User: What chemical problem does this site on interleukin-5 from Notamacropus eugenii pose for a 94-residue minibinder?

Target: GIATGNPVSRLVTETLSLITAHRTLLIGNGTLRISIPDPQNHPLCIEEIFQGIETLKNQTAEENVVEKIFQNLSSLKGYITAKEKQCGGERRRVEQFLDYLEEFLRTINIEWNTEWTVES

Starting binder: MKWLRRLEGQAEAAEELAREGRARFLIGGLLYRIVERNAKDILEVVDERVKEYYLSLLEEAAERGDAEEALRVMKDFLRLLRRAVRREERRRRQ

Advisor: The site is a helix with neighbouring loops, where hydrophobic side chains lie among charged ones. A binder has to cover the greasy surface while leaving the charges with partners or water. All structures and binding changes here are computed predictions, not laboratory measurements.

User: The first candidate changes binder Leu17 to Glu in helix 1 and Ala23 to Arg in the following loop. What happens?

Advisor: Predicted binding is greatly reduced. Leu17 originally rests against target Arg106 and Ile110, and Ala23 against target Glu103, but the candidate cannot be placed with confidence. Charges may be poorly tolerated here, though neither substitution can be blamed alone.

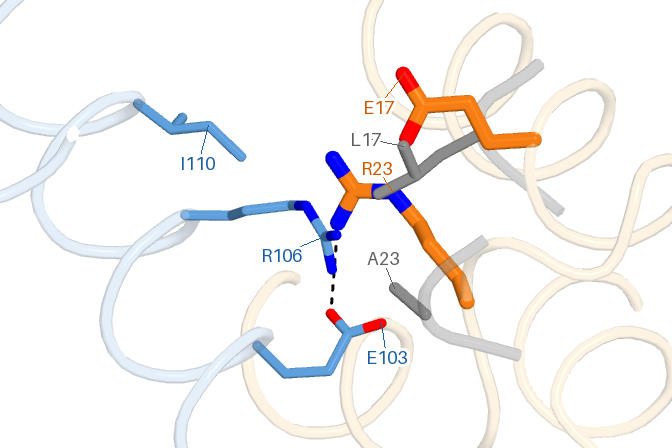
Leu17 to Glu and Ala23 to Arg, with the old binder overlaid on the new pose, old side chains gray, new ones orange, and target Glu103, Arg106 and Ile110 blue. These views use one predicted model apiece and draw its polar contacts as dashes; some don't hold up in repeat predictions, and the text doesn't count them.

User: What about Leu26 to Met with Ile27 to Arg, in helix 2?

Advisor: Predicted binding is about the same. The binder shifts, and position 26 loses its hold on target Tyr100, Glu103, Phe104 and Thr107. Arg27 hydrogen-bonds to target Gln40, where isoleucine had no lasting partner, and binder Arg24 pairs with target Glu103. Gains may offset losses; neither substitution is kept.

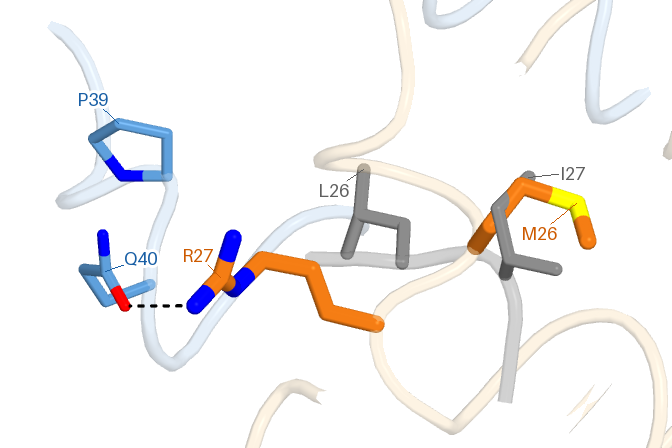
Leu26 to Met and Ile27 to Arg near target Pro39 and Gln40, with the old binder overlaid on the new pose.

User: And Gln10 to Phe, in helix 1?

Advisor: This sharply reduces predicted binding. Glutamine hydrogen-bonds to the target backbone at Ile110 and Glu111, which a phenyl ring cannot do. The ring instead lies against target Glu111, Thr114 and Glu115 in a shifted pose, suggesting that the polar contact helps position helix 1.

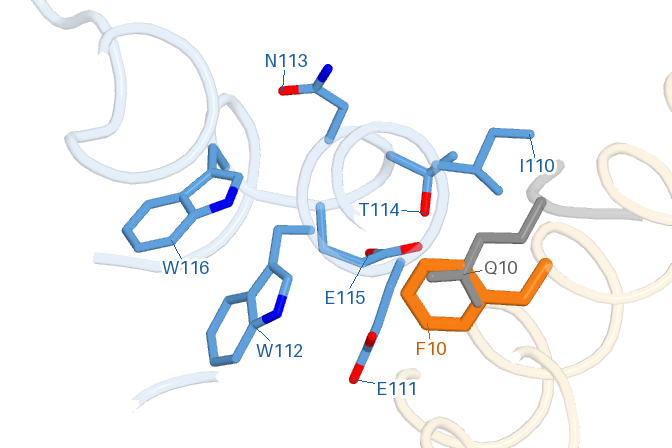
Gln10 to Phe beside the target stretch from Ile110 to Trp116.

User: How does Ala23 to Gly fare in the loop?

Advisor: Predicted binding is essentially unchanged. Removing the methyl group leaves only a glancing contact with target Glu103, while binder Phe25 gains contact with target Tyr100. The methyl appears dispensable, but the starting design remains the running best.

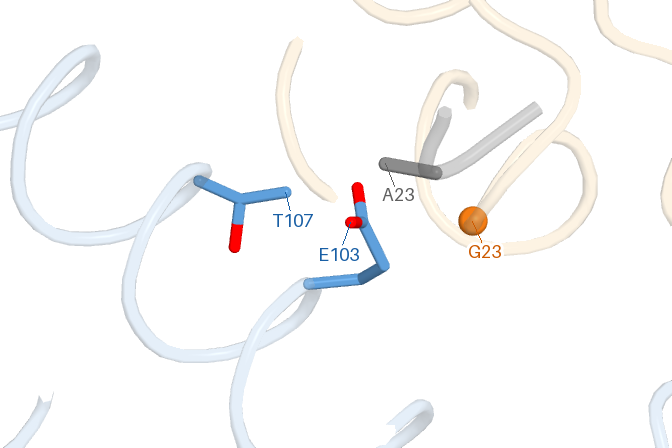
Ala23 to Gly with target Glu103 and Thr107.

User: What of Ala11 to Val in helix 1 with Arg86 to Glu in helix 4?

Advisor: They leave predicted binding about where it was. Neither position holds a consistent target contact before or after, which fits the neutral result.

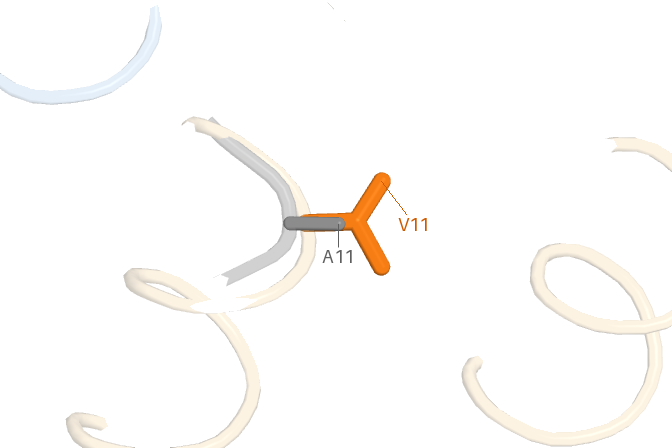
Ala11 to Val, with no target residue near enough to draw.

User: And Lys2 to Arg, early in helix 1?

Advisor: There is no appreciable change in predicted binding. Lysine has no regular target partner, and arginine keeps the same charge while only brushing target Thr117 and Ser120.

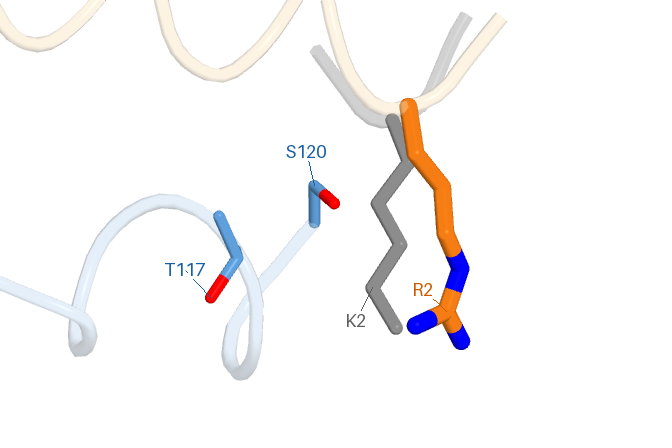
Lys2 to Arg with target Thr117 and Ser120.

User: What does Leu17 to Asp do?

Advisor: Predicted binding is reduced. Aspartate loses leucine's contact with target Arg106 and scarcely reaches Ile110. A positive target residue nearby might seem to invite an acid, but this short, charged side chain probably cannot replace the hydrophobic cover.

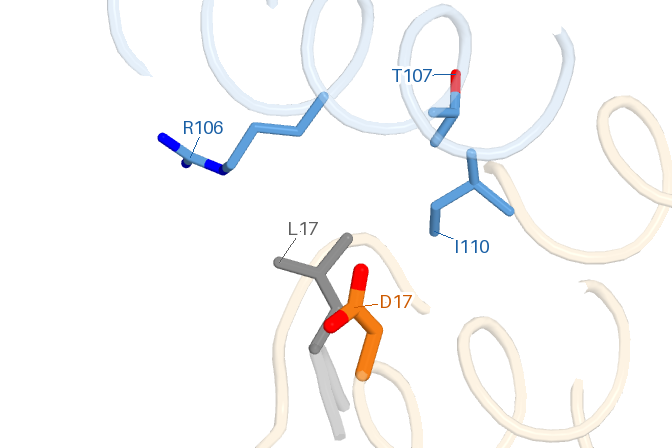
Leu17 to Asp with target Arg106, Thr107 and Ile110.

User: And Leu17 to Tyr?

Advisor: Predicted binding improves slightly, making this the running best. Tyrosine preserves the contacts with target Arg106 and Ile110, adds Thr107 and hydrogen-bonds to Glu103. A ring with a polar tip plausibly suits this mixed surface, although binder Gln10 and Ala13 lose their contacts with target Ile110.

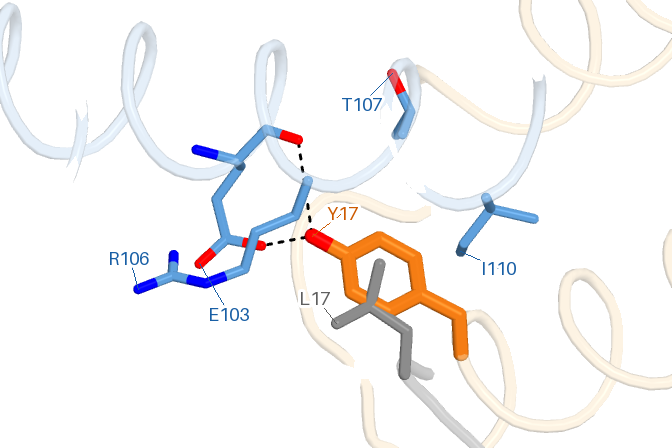
Leu17 to Tyr with target Glu103, Arg106, Thr107 and Ile110.

User: With Tyr17 carried forward, what about Gly29 to Ile in helix 2?

Advisor: That reduces predicted binding, so glycine stays. Glycine just grazes target Leu44, whereas isoleucine presses on target Pro43, and binder Glu63 loses a salt bridge to target Lys85. The branched side chain may be too bulky for a close approach to this loop.

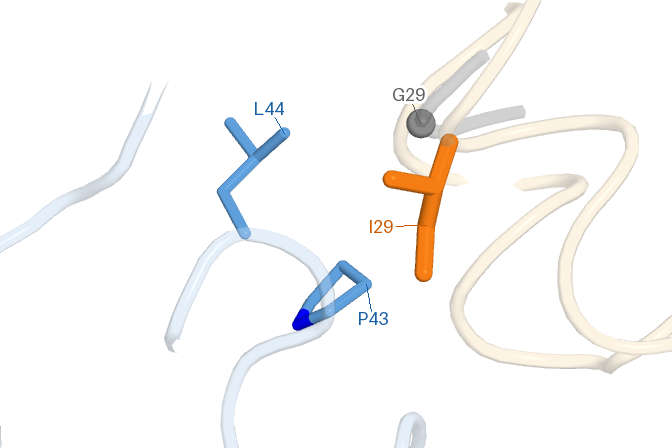
Gly29 to Ile with target Pro43 and Leu44.

User: What follows from Arg22 to Gly, in the binder's loop?

Advisor: Predicted binding is improved, and Gly22 joins the running best. Arginine forms a salt bridge with target Glu103 but also sits near the positive target Arg106. Glycine makes only faint contact with Glu103. Relief of repulsion, or greater backbone freedom, may outweigh the lost bridge.

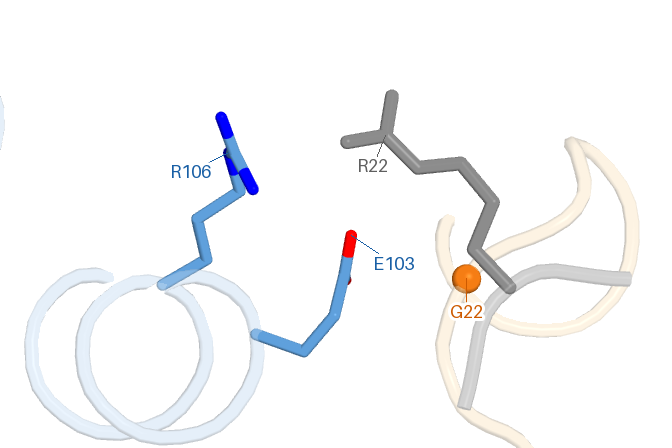
Arg22 to Gly with target Glu103 and Arg106.

User: How does Leu26 to Met do by itself?

Advisor: Predicted binding is reduced. Both side chains lie against target Tyr100, Glu103, Phe104 and Thr107, so the contacts do not explain the difference. Flexible methionine may cost more to hold in place. Leucine is retained.

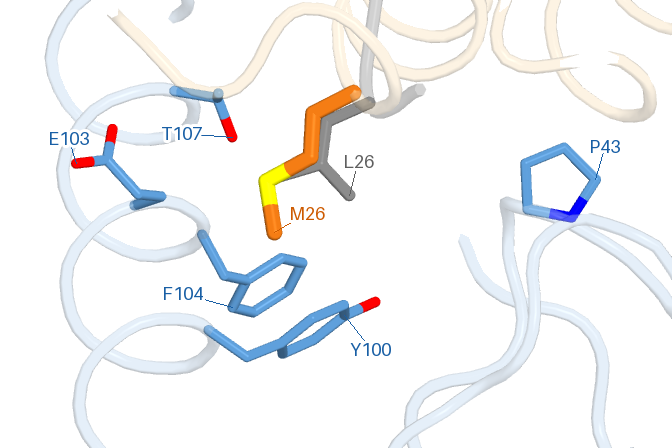
Leu26 to Met with target Pro43, Tyr100, Glu103, Phe104 and Thr107.

User: And Tyr17 to Ala together with Gly22 to Arg?

Advisor: The pair reduces predicted binding. Alanine gives up the hydrogen bond to target Glu103 and most of the ring's packing, while arginine returns a positive charge beside target Arg106. Either could contribute, and this candidate does not separate them.

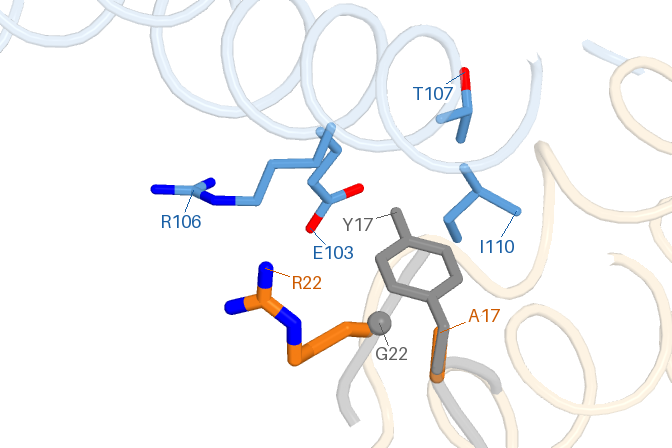
Tyr17 to Ala and Gly22 to Arg with target Glu103, Arg106, Thr107 and Ile110.

User: What about Gly9 to Arg in helix 1 with Glu63 to Arg in helix 3?

Advisor: Predicted binding is slightly improved, and both are carried forward. Arg9 skims target Thr114, where glycine had no stable contact. Position 63 trades its salt bridge with target Lys85 for packing against target Gln40, and binder Arg37 gains a bridge to target Glu111. The small benefit cannot be assigned to either substitution.

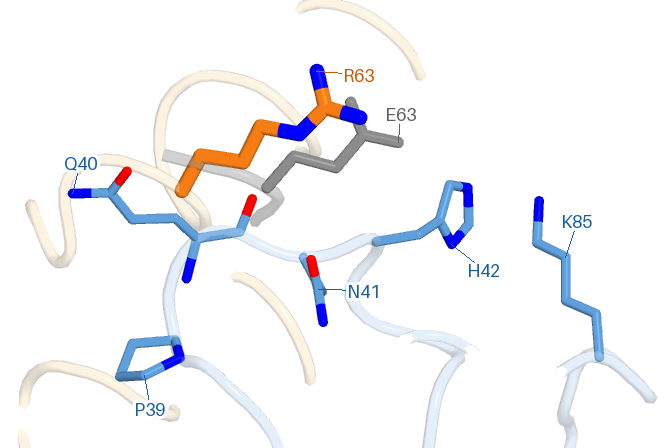
Glu63 to Arg with target Pro39, Gln40, Asn41, His42 and Lys85.

User: What happens with Arg33 to Ile, in helix 2?

Advisor: Predicted binding is greatly reduced, and no reliable pose emerges. Arginine lies against target Leu44, hydrogen-bonds to Thr107 and forms a salt bridge with Glu111. Isoleucine has neither the reach nor the polar groups for this, so the substitution probably removes an anchor spanning the target's loop and helix.

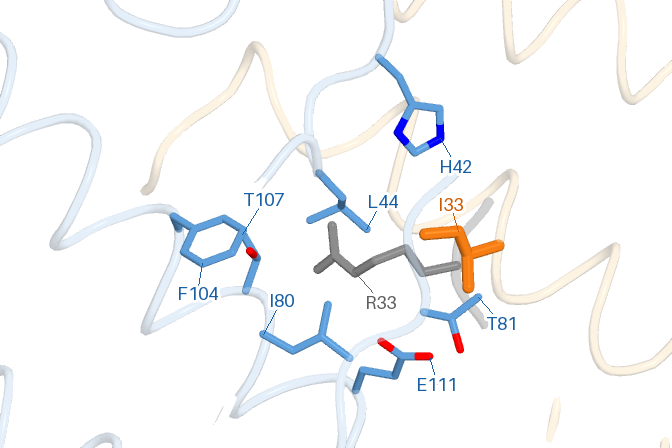
Arg33 to Ile with target residues including Leu44, Thr107 and Glu111.

User: And Tyr17 to Leu in the running best?

Advisor: Predicted binding is practically unchanged. Leucine lacks the hydrogen bond to target Glu103 but still covers Arg106 and Ile110. This suggests that packing matters more than the hydroxyl, and that tyrosine's earlier edge is small or depends on context. Tyr17 stays.

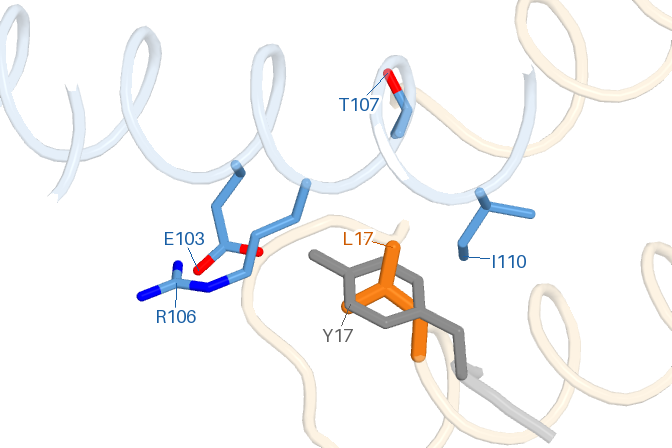
Tyr17 to Leu with target Glu103, Arg106, Thr107 and Ile110.

User: How about Leu55 to Ser, in helix 3?

Advisor: Predicted binding holds about level. Neither residue consistently meets the target, and contacts elsewhere rearrange without net benefit. The substitution is not kept.

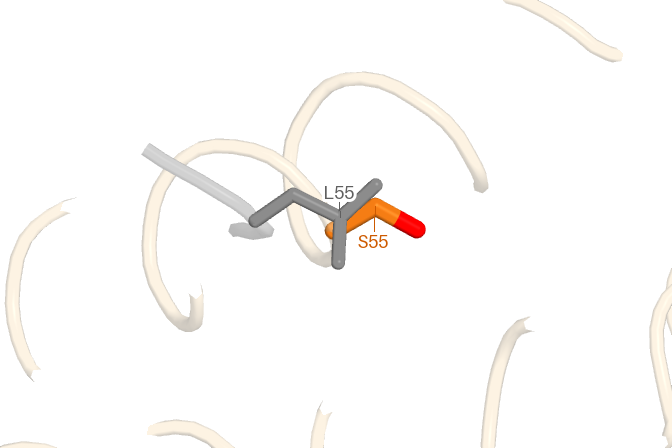
Leu55 to Ser, with no target residue close enough to show.

User: What does Tyr17 to Ala do alone?

Advisor: It brings a large reduction in predicted binding. Tyrosine's contacts with target Glu103, Arg106, Thr107 and Ile110 dwindle to a light touch on Ile110. Since leucine is tolerated in the same background, lost hydrophobic bulk is the likelier cause than the lost hydrogen bond.

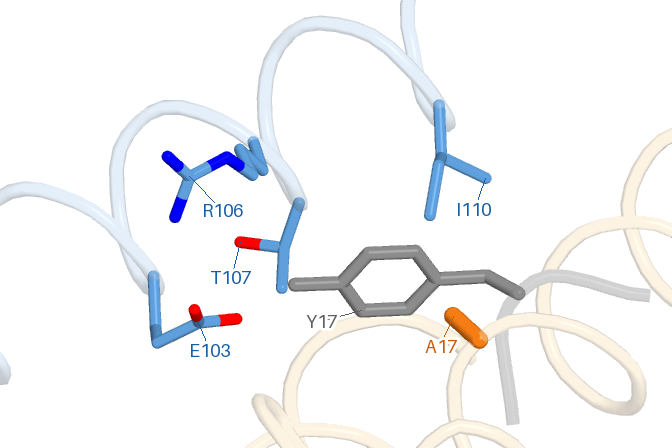
Tyr17 to Ala with target Glu103, Arg106, Thr107 and Ile110.

User: Which design is best overall?

Advisor: The one combining Gly9 to Arg, Leu17 to Tyr, Arg22 to Gly and Glu63 to Arg. Its predicted binding is greatly improved over the start, and its interface is modelled with confidence.

Final binder: MKWLRRLERQAEAAEEYAREGGARFLIGGLLYRIVERNAKDILEVVDERVKEYYLSLLEEAARRGDAEEALRVMKDFLRLLRRAVRREERRRRQ

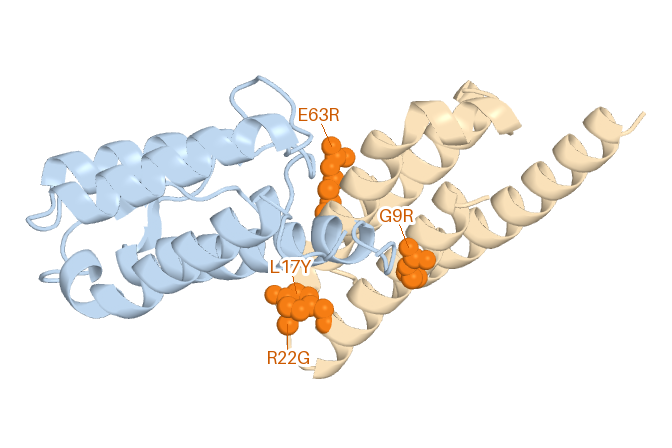
The final complex, with the target pale blue, the binder pale orange and side chains that differ from the start as orange spheres.

User: So what does this target want from a binder?

Advisor: The predictions favor hydrophobic cover along the target helix, secured by polar anchors. Binder position 17 needs a substantial side chain, tyrosine or leucine, over target Arg106 and Ile110. Arginine is favored at 33, reaching target Thr107 and Glu111, and glutamine at 10, bonding to the target backbone. Leucine suits 26, against target Tyr100, Glu103 and Thr107, while glycine is preferred to arginine at 22 and to isoleucine at 29.

In the modelled interface, binder Phe25, Leu30 and Arg37 extend the contact along the target helix, and binder Tyr32, Glu59 and Ala62 gather around target Pro43, though no substitution tests them. Arginines at 9 and 63 are slightly favored as a pair.

The predictions argue against a tiny or short acidic residue at 17, hydrophobic replacements for the anchors at 10 and 33, added bulk at 29 and, more tentatively, positive charge beside target Arg106.